Client: The target is a DUF6455 domain-containing protein from Pleomorphomonadaceae, possibly one domain of a longer chain: MTDRPNIDTAIPHLMGRMASTLGINPAEAFDPATIEAAAERCTHCPDVAACREWLDLAAIRGADRPPELCANHDLFEKAGQIETI
The starting binder is an antibody Fv, heavy-chain and light-chain variable domains: VH: DVQLQESGPSLVKPSQTLSLTCSVTGDSITKGYWSWIRKFPGNRLEYMGYVSYTGGTKYNPSLKSRISITRDTSKNQYYLDLNSVTTEDTATYYCANEDFEYWGQGTLVTVSA VL: DIVLTQSPATLSVTPGNSVSLSCRASQSVNNLLHWYQQKSHESPRLLIKYAFIRNSGIPSRFRGRGRGTRFRLSINSVETEDFGMYFCQQLISVPYTFGGGTKLEIK

Predicted starting complex, target first:
Amino acid sequence: MTDRPNIDTAIPHLMGRMASTLGINPAEAFDPATIEAAAERCTHCPDVAACREWLDLAAIRGADRPPELCANHDLFEKAGQIETI
Amino acid sequence: DVQLQESGPSLVKPSQTLSLTCSVTGDSITKGYWSWIRKFPGNRLEYMGYVSYTGGTKYNPSLKSRISITRDTSKNQYYLDLNSVTTEDTATYYCANEDFEYWGQGTLVTVSA
Amino acid sequence: DIVLTQSPATLSVTPGNSVSLSCRASQSVNNLLHWYQQKSHESPRLLIKYAFIRNSGIPSRFRGRGRGTRFRLSINSVETEDFGMYFCQQLISVPYTFGGGTKLEIK
């Protein structure tokens, strides 16, 4: 068997939902080390309920920037600026 | 490692209550949302409802008068009660976690006289 | 209820070729759409969450795209293990309805 490994870094549920809401595919936008660090920051997020609430509203009205409460705010904001320009 | 497992009777008579248990290991049902889904003969999947981390529930309106989802946090289990079953309730029943990454193996429940 | 219509109902493919499966929603579900694989006698396996985010352990040959009402699941270079049923599910409103499925079978 001569195939290359097809390994993806695990993306936590709410991180994946946040990235998708912002139009960002982490597997395409970031290298594995960056994804792993982002996942770790999301694991330590202080308010999961506020994150869910923000995401529920964004599903209705849209969103083009991450919320300030997001531990990955700066990461996603940079990636979103590249996508929109 | 999160695991979910359904248990309960495989045969229920019409008009009776179908009662199932989902046992969860590797995660706490005091976090997130916990769902029941069923698959009918012919590969049709139907979402039934959830119980949340607060104990709140939300049900498929087509089942509202017949369905109850409850939990016992001390046992880390949540339950499905479906009242007044008919043969149309024959299906494989699944429990699943919030992001639907983990599902039980499914339990076939046949409703037959 | 939001109706999800999957097409085609059956898709015959030779391993090594690529396929694309369709899911259409009766109203916008934004990006709140998941894709599942289900083989005979197994539980559904989550492949893609939120339109295009691959679930943990899912090979990169599986890719999702779409937003709103039209979604696609692509499988590049289909492998023999990929044969089975594929379902989409919307998560914008309860009941979180599923599509009728696409059967992927060997040609």
Where on the target does it sit?

Consultant: On a mostly helical face with a loop on either side. The helical part includes the target's His13, Gly16, Arg17, Ser20 and, further along, Arg52 and Ala59; the loops are residues 4 to 12 and 23 to 25. The light chain makes most of the contacts, while the heavy chain reaches His13 and Arg52. Numbering runs sequentially along each chain. Nothing here is measured in a laboratory: structures and binding outcomes alike are computed predictions.

Client: The first step combines heavy-chain p.Asp99Ser in CDR-H3, light-chain p.Leu32Gln in CDR-L1 and light-chain p.Lys49Trp, a framework position beside CDR-L2. How does it compare with the start?

Consultant: It is predicted to bind better, so all three replacements carry forward as the current lead. Heavy-chain Ser99 still touches the target's His13, as Asp99 did. Light-chain Leu32 packed against the target's Arg17; Gln32 hydrogen-bonds to it and also touches Ala59. Light-chain Lys49 had a hydrogen bond to the backbone of Ile11, whereas Trp49 lies against Ile11 and His13. A plausible reason is that a polar side chain suits Arg17 and a broad aromatic one suits the Ile11 and His13 surface, though the three shares can't be separated.

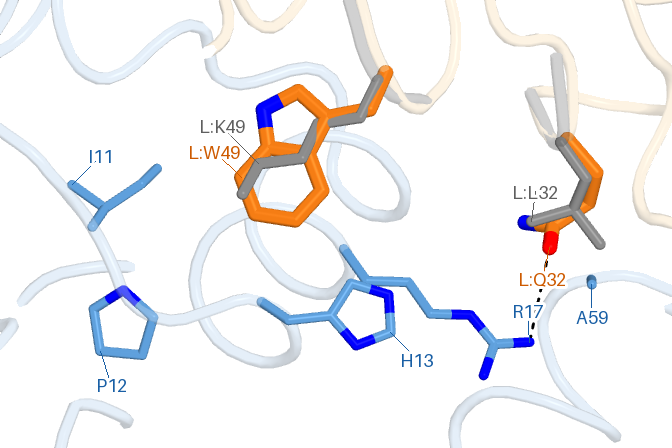
Light-chain p.Lys49Trp and p.Leu32Gln, old side chains in gray and new ones in orange, with the target's Ile11, Pro12, His13, Arg17 and Ala59 in blue. The close-ups each come from a single predicted structure, whose polar contacts are dashed; the discussion ignores those that don't recur across predictions.

Client: The next step makes two light-chain replacements, p.Asn30Asp in CDR-L1 and p.Tyr50Val in CDR-L2. What happens?

Consultant: This pair ranks worse in the predictions, and the current lead stays. Asn30 hydrogen-bonds to the backbone of the target's Ala59 and packs on it; Asp30 keeps only the packing. Tyr50 hydrogen-bonds to His13 and packs on His13 and Arg17. Val50 loses His13 altogether, though it still touches Arg17 and Ser20 and its backbone bond to Ser20 survives. Valine has neither a hydroxyl nor a ring, which probably accounts for the lost His13 contact.

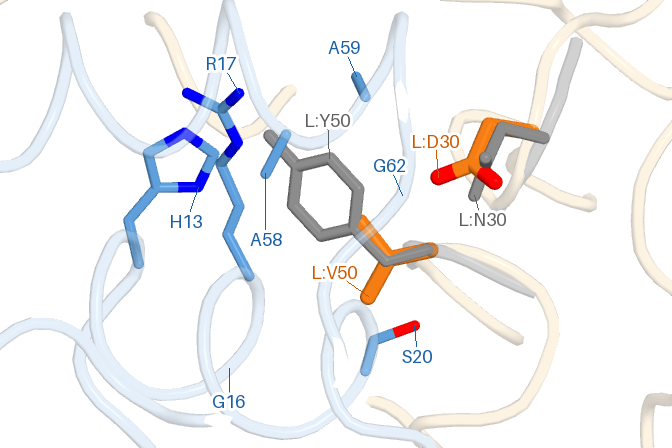
Light-chain p.Tyr50Val and p.Asn30Asp near the target's His13, Gly16, Arg17, Ser20, Ala58, Ala59 and Gly62.

Client: Now heavy-chain p.Ser99Thr in CDR-H3 with light-chain p.Asn31Ala in CDR-L1. Does that help?

Consultant: No, computed binding goes down sharply, so neither replacement is kept. Heavy-chain Thr99 still touches the target's His13. Light-chain Asn31 hydrogen-bonds to Ser20, and Ala31 can only pack there, since it has no polar group to offer. The whole binder also shifts, and heavy-chain Glu98 loses its packing on His13. Losing the Asn31 bond may contribute, but the two replacements are not tested apart.

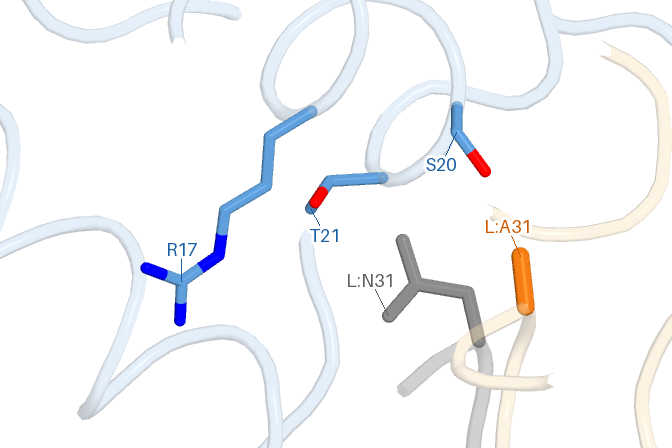
Light-chain p.Asn31Ala near the target's Arg17, Ser20 and Thr21.

Client: The following step has heavy-chain p.Thr54Ser in CDR-H2, plus light-chain p.Ile53Leu and p.Ser56Leu, both in CDR-L2. How does it fare?

Consultant: It is computed to be favorable, and all three replacements join the current lead. Heavy-chain residue 54 has no steady target contact before or after. Light-chain Ile53 packs on the target's Ser20, while Leu53 spreads over Gly16, Ser20 and Asn25. Light-chain Ser56 touches Ala10, and Leu56 covers Asp8 as well. Nearby, light-chain Arg54 and the backbone of Ile58 gain hydrogen bonds to Asn6. The added nonpolar contact in CDR-L2 is the likeliest source of the gain, though it can't be divided between the two leucines.

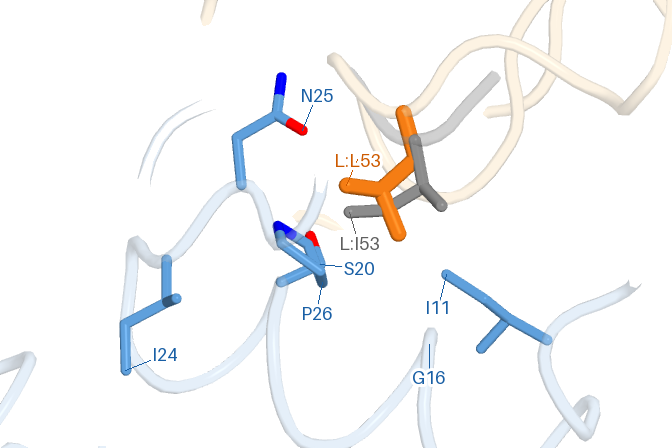
Light-chain p.Ile53Leu near the target's Ile11, Gly16, Ser20, Ile24, Asn25 and Pro26.

Client: What about heavy-chain p.Ser99Gln together with light-chain p.Trp49Ser and p.Phe52Val?

Consultant: That is predicted to bind far worse, and the current lead is unchanged. In the lead, heavy-chain Ser99 sits on the target's His13, light-chain Trp49 covers Ile11, His13 and Gly16, and light-chain Phe52 in CDR-L2 packs on Ser20, Gly23, Ile24 and Asn25. With the replacements, the model can't place the binder reliably, so no new contacts can be quoted. Two aromatic side chains shrink at once, which probably strips away much of the nonpolar contact.

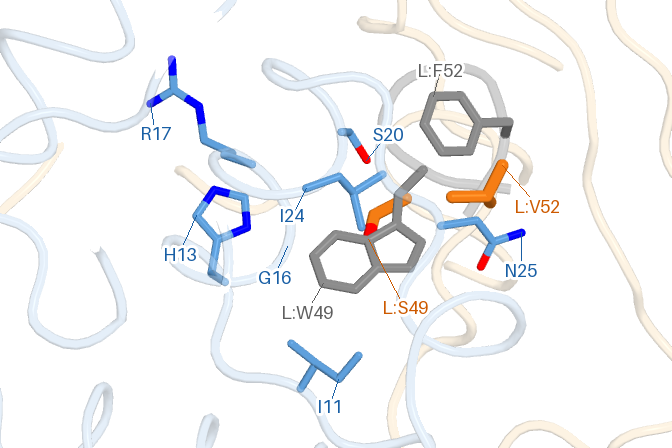
Light-chain p.Phe52Val and p.Trp49Ser near the target's Ile11, His13, Gly16, Arg17, Ser20, Ile24 and Asn25.

Client: Next, heavy-chain p.Glu98Phe in CDR-H3 and light-chain p.Leu53Ile. Better or worse?

Consultant: Far worse in the computed ranking; the lead keeps Glu98 and Leu53. Heavy-chain Glu98 packs on the target's His13 and forms a salt bridge with Arg52, and light-chain Leu53 rests on Gly16, Ser20 and Asn25. The modelled complex is too uncertain to show what replaces them. Phenylalanine has no charge to pair with Arg52, a likely handicap, but the return to isoleucine may matter too.

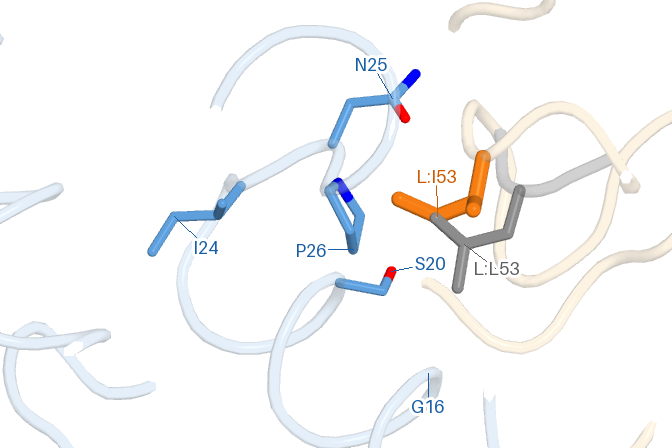
Light-chain p.Leu53Ile near the target's Gly16, Ser20, Ile24, Asn25 and Pro26.

Client: Then heavy-chain p.Glu98Tyr with light-chain p.Trp49Pro. Does tyrosine do any better there?

Consultant: This step is computed to be strongly unfavorable, and the lead stands. Tyrosine is polar but uncharged, so it can't restore the salt bridge that heavy-chain Glu98 makes with the target's Arg52. Light-chain Pro49 also gives up the indole ring that covers Ile11, His13 and Gly16. No dependable placement emerges, so the damage can't be assigned to one side.

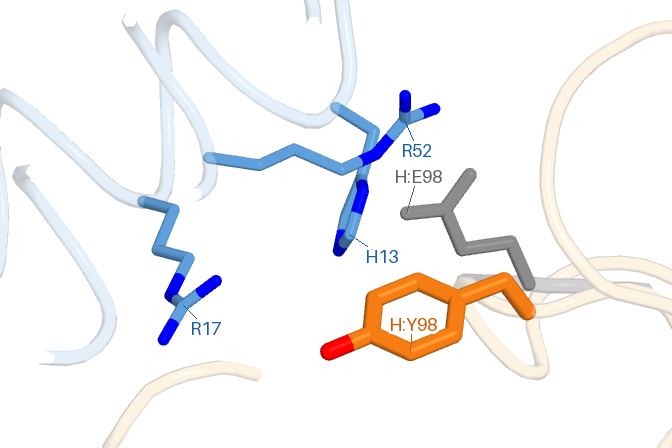
Heavy-chain p.Glu98Tyr, with the variant laid onto the earlier design's pose, near the target's His13, Arg17 and Arg52.

Client: Heavy-chain p.Tyr53Arg in CDR-H2 and light-chain p.Leu53Phe come next. What do the predictions say?

Consultant: Computed binding drops steeply, and both replacements are set aside. Heavy-chain Tyr53 makes only slight contact with the target's Ala49 and Arg52, whereas light-chain Leu53 packs on Gly16, Ser20 and Asn25. The new arrangement isn't predicted with any confidence. An arginine facing the target's Arg52 could repel it, and this is only one candidate, because the larger Phe53 changes at the same time.

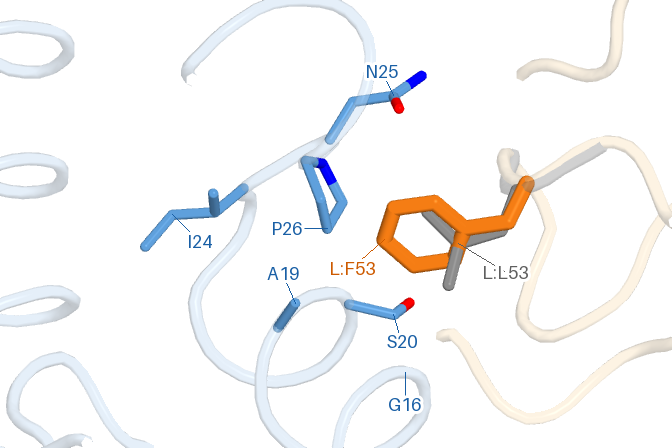
Light-chain p.Leu53Phe, with the variant laid onto the earlier design's pose, near the target's Gly16, Ala19, Ser20, Ile24, Asn25 and Pro26.

Client: The next step stays in the heavy chain: p.Tyr33Trp in CDR-H1 and p.Glu98Asp in CDR-H3. Asp98 keeps the negative charge, so is that enough?

Consultant: It isn't; the pair ranks far worse in the predictions, and the lead is retained. Heavy-chain Trp33 still packs on the target's Arg52, as Tyr33 does. Asp98, however, loses the salt bridge to Arg52 and only grazes His13. Aspartate is one carbon shorter than glutamate, so reach is the probable problem. Light-chain Asn31 also trades its bond to Thr21 for one to the backbone of Ser20.

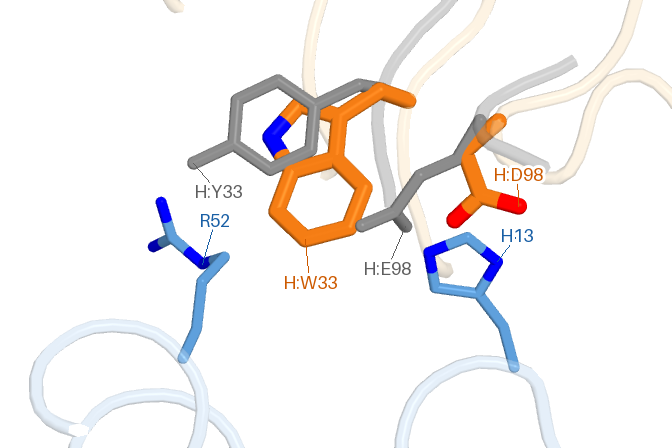
Heavy-chain p.Glu98Asp and p.Tyr33Trp near the target's His13 and Arg52.

Client: Now heavy-chain p.Glu98Tyr again, this time with light-chain p.Asn30Gln and p.Asn31Phe in CDR-L1. What is the outcome?

Consultant: Another large predicted loss, with nothing carried forward. The lead has heavy-chain Glu98 on the target's His13 and Arg52, light-chain Asn30 on Ala59, and light-chain Asn31 hydrogen-bonded to Ser20 and Thr21. None of the new contacts can be read with confidence. Removing a charge and a polar side chain together plausibly costs several polar contacts, but no single replacement can be blamed.

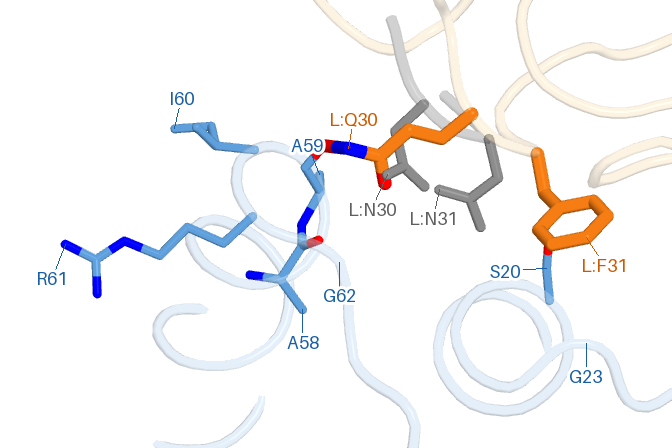
Light-chain p.Asn31Phe and p.Asn30Gln near the target's Ser20, Gly23, Ala58, Ala59, Ile60, Arg61 and Gly62.

Client: Does light-chain p.Asn31Phe look any different when paired with heavy-chain p.Tyr33His instead?

Consultant: The verdict is the same: it is predicted to bind far worse than the current lead, which stays. This time the contacts are visible. Light-chain Phe31 packs on the target's Ser20 and Gly23 but loses the hydrogen bonds to Ser20 and Thr21, as a purely nonpolar side chain would. Heavy-chain His33 makes much weaker contact with Arg52 than Tyr33. Light-chain Leu53 also leaves Ser20, and the salt bridge from light-chain Arg63 to Glu28 disappears.

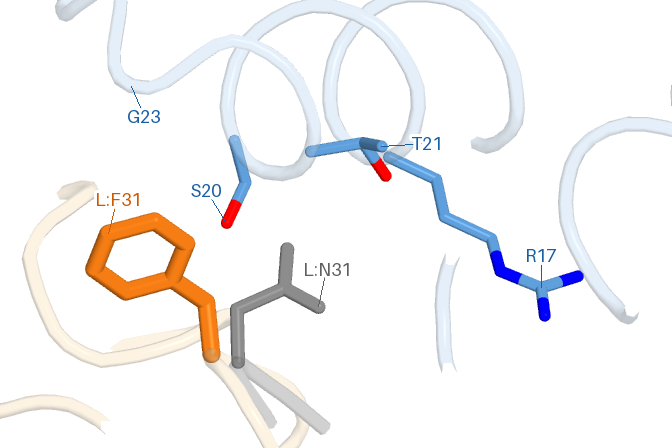
Light-chain p.Asn31Phe near the target's Arg17, Ser20, Thr21 and Gly23.

Client: Light-chain p.Gln32Leu and p.Trp49Lys restore two starting residues. Where does that leave the design?

Consultant: Well behind: computed binding falls by a large margin, so Gln32 and Trp49 stay in the lead. Gln32 hydrogen-bonds to the target's Arg17 and packs on Ala59, and Trp49 covers Ile11, His13 and Gly16. The reverted version has no trustworthy placement. This does show that the pair matters in the lead, probably through polar contact at Arg17 and aromatic contact around His13, without saying which counts for more.

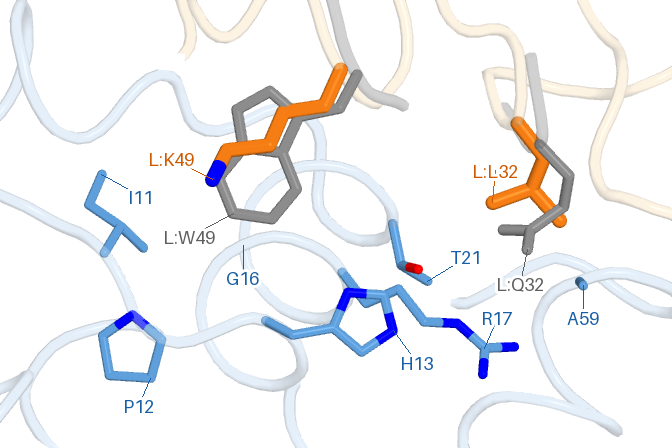
Light-chain p.Trp49Lys and p.Gln32Leu near the target's Ile11, Pro12, His13, Gly16, Arg17, Thr21 and Ala59.

Client: Next are heavy-chain p.Ser52Asp in CDR-H2 and light-chain p.Leu33Phe in CDR-L1. Neither position has a steady target contact, so do they matter?

Consultant: They appear to: the step ranks better, and both replacements enter the current lead. Yet neither Asp52 nor Phe33 gains a steady target contact. Light-chain Arg54 even loses its hydrogen bond to the target's Asn6, and light-chain Ile92 its packing on Ala59. The contacts don't explain this gain.

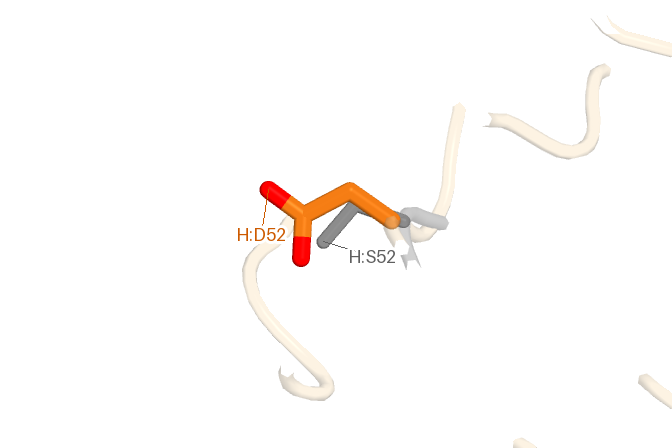
Heavy-chain p.Ser52Asp, with no target residue close enough to be drawn.

Client: Against that lead, what do light-chain p.Phe52Leu and p.Leu56Ser do?

Consultant: They are computed to be strongly unfavorable, and the lead holds. Light-chain Leu52 still touches the target's Ser20, Gly23 and Asn25, and adds Glu83 and a backbone hydrogen bond to Asn25, but it loses Ile24. Ser56 has only faint contact with Asn6 and Asp8, where Leu56 packs on Asp8 and Ala10. The binder shifts, and light-chain Gln32 loses its bond to Arg17. Less nonpolar surface at both positions may be why the new contacts don't compensate.

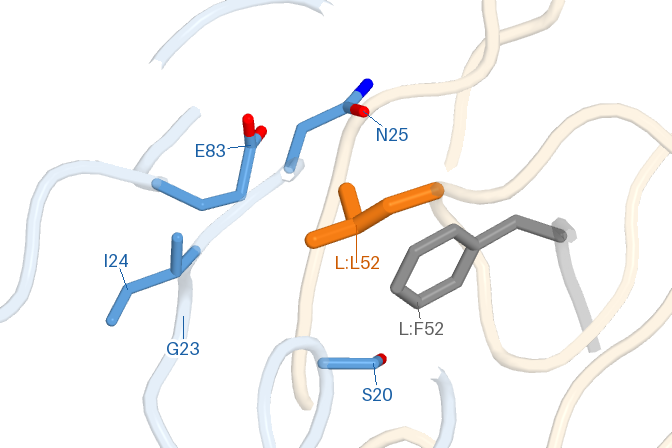
Light-chain p.Phe52Leu near the target's Ser20, Gly23, Ile24, Asn25 and Glu83.

Client: Three light-chain replacements follow: p.Asn31His, p.Phe52Met and p.Ile92Val, the last in CDR-L3. Do they improve it?

Consultant: They don't; the combination is predicted to bind far worse, and the lead is kept. His31 still hydrogen-bonds, now to the backbone of the target's Ser20, but the link to Thr21 is gone. Met52 touches only Asn25, where Phe52 packs on Ser20, Gly23, Ile24 and Asn25. Ile92 makes marginal contact with Ala59, and Val92 makes none that lasts. The missing aromatic ring at position 52 is a reasonable suspect, though not an isolated one.

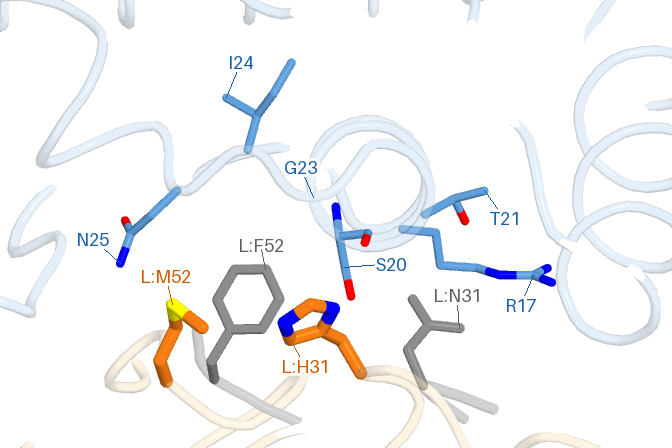
Light-chain p.Phe52Met and p.Asn31His near the target's Arg17, Ser20, Thr21, Gly23, Ile24 and Asn25.

Client: And heavy-chain p.Glu98Asn with light-chain p.Phe52Leu and p.Arg54Lys?

Consultant: Computed binding goes down heavily, leaving the lead as it is. Heavy-chain Asn98 is polar but has no charge for the target's Arg52, a probable weakness. Light-chain Phe52 is lost again, and light-chain Arg54, which hydrogen-bonds to the backbone of Pro5, becomes lysine. The predicted placement is too unsure to tell whether Lys54 keeps that bond.

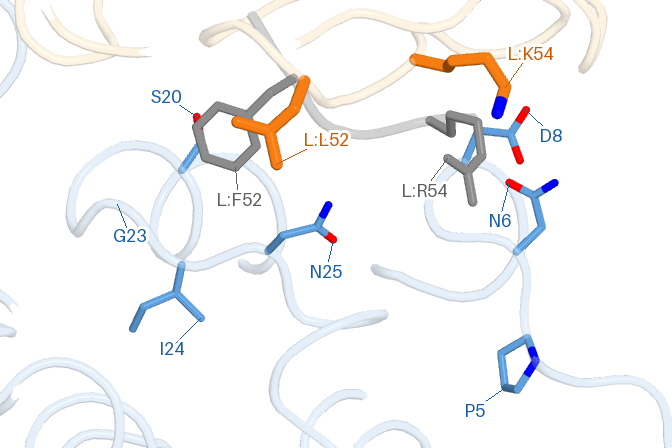
Light-chain p.Phe52Leu and p.Arg54Lys near the target's Pro5, Asn6, Asp8, Ser20, Gly23, Ile24 and Asn25.

Client: The next step changes three CDR-L2 residues in the light chain: p.Tyr50Leu, p.Leu53Phe and p.Arg54Leu. How does that rank?

Consultant: Far worse than the current lead, which remains in place. Tyr50 hydrogen-bonds to the target's His13, packs on His13, Arg17 and Ser20, and makes a backbone bond to Ser20. Leu53 packs on Gly16, Ser20 and Asn25, and Arg54 bonds to the backbone of Pro5. The model offers no reliable substitute for these contacts. Leucine at 50 and 54 can't form side-chain hydrogen bonds, a likely part of the loss.

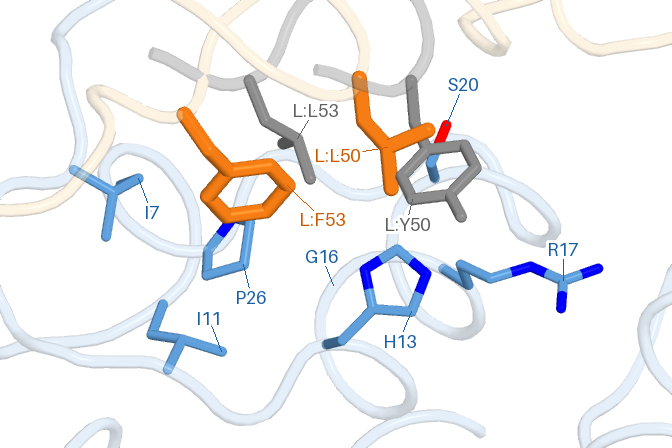
Light-chain p.Leu53Phe and p.Tyr50Leu near the target's Ile7, Ile11, His13, Gly16, Arg17, Ser20 and Pro26.

Client: Then heavy-chain p.Tyr53Pro and p.Ser99Arg, with light-chain p.Tyr50Lys. What is predicted?

Consultant: A large drop in binding, so none of the three is adopted. Heavy-chain Tyr53 lies lightly against the target's Ala49 and Arg52, heavy-chain Ser99 packs on His13, and light-chain Tyr50 engages His13, Arg17 and Ser20. No settled arrangement of the new residues emerges. Lysine at light-chain 50 would put a positive charge near Arg17, which may repel it, but the step doesn't isolate that effect.

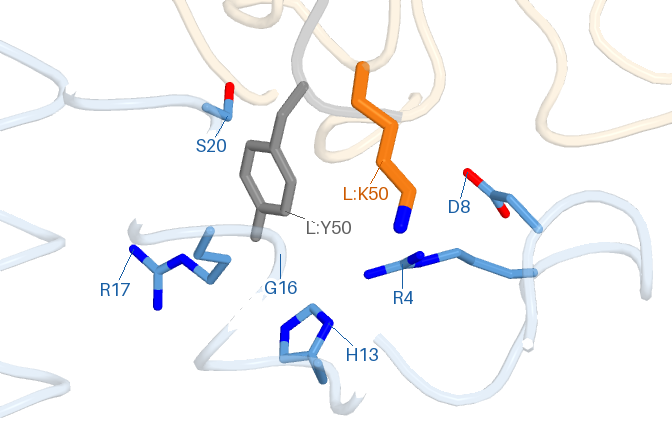
Light-chain p.Tyr50Lys near the target's Arg4, Asp8, His13, Gly16, Arg17 and Ser20.

Client: Which design is best overall?

Consultant: The lead set by heavy-chain p.Ser52Asp and light-chain p.Leu33Phe, on top of the six replacements carried before them. It is predicted to bind far better than the start, with a confidently modelled interface. Its sequence is: VH: DVQLQESGPSLVKPSQTLSLTCSVTGDSITKGYWSWIRKFPGNRLEYMGYVDYSGGTKYNPSLKSRISITRDTSKNQYYLDLNSVTTEDTATYYCANESFEYWGQGTLVTVSA VL: DIVLTQSPATLSVTPGNSVSLSCRASQSVNNQFHWYQQKSHESPRLLIWYAFLRNLGIPSRFRGRGRGTRFRLSINSVETEDFGMYFCQQLISVPYTFGGGTKLEIK

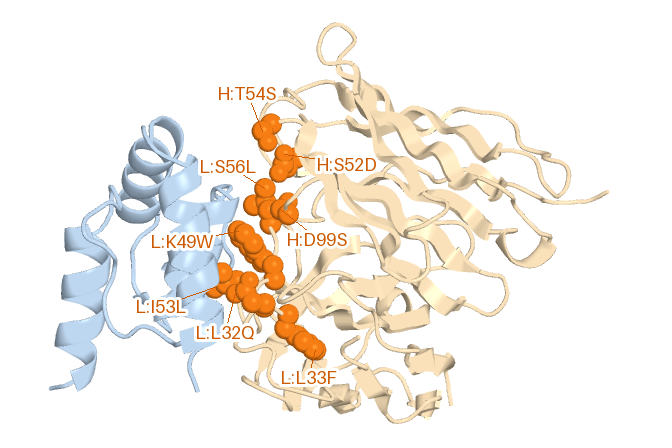
The whole final complex, with the target in pale blue, the binder in pale orange and the side chains that differ from the start as orange spheres.

Client: So what does this target want from a binder?

Consultant: The predictions favor a light chain that does most of the work. At 49 and 52 they favor large aromatics, Trp over Ile11, His13 and Gly16, and Phe over Ser20 to Asn25; every smaller or non-aromatic residue tried in their place belongs to a losing step. Tyr50 combines a ring with a hydrogen bond to His13, and Val, Leu and Lys all fare poorly there. Leu suits 53 better than Ile or Phe, and Leu56 adds nonpolar cover over Asp8 and Ala10.

Around these, polar side chains are favored: Asn30 at Ala59, Asn31 at Ser20 and Thr21, Gln32 at Arg17, and Arg54 at the backbone of Pro5. On the heavy chain, Glu98 supplies the negative charge for Arg52, and Phe, Tyr, Asn and even the shorter Asp all appear in losing steps. Tyr33 supports it on Arg52, and a small Ser99 is enough beside His13.

What to avoid, then, is trimming the aromatics, removing the charge at heavy-chain 98, or adding positive charge near Arg17 and Arg52. Light-chain Arg63 already sits close to the target's Arg4, a possible weak spot that remains untested. Nearly all these replacements are tested in combination, so each lesson is a tendency rather than a proven single effect, and the gain from Asp52 and Phe33 is still unexplained.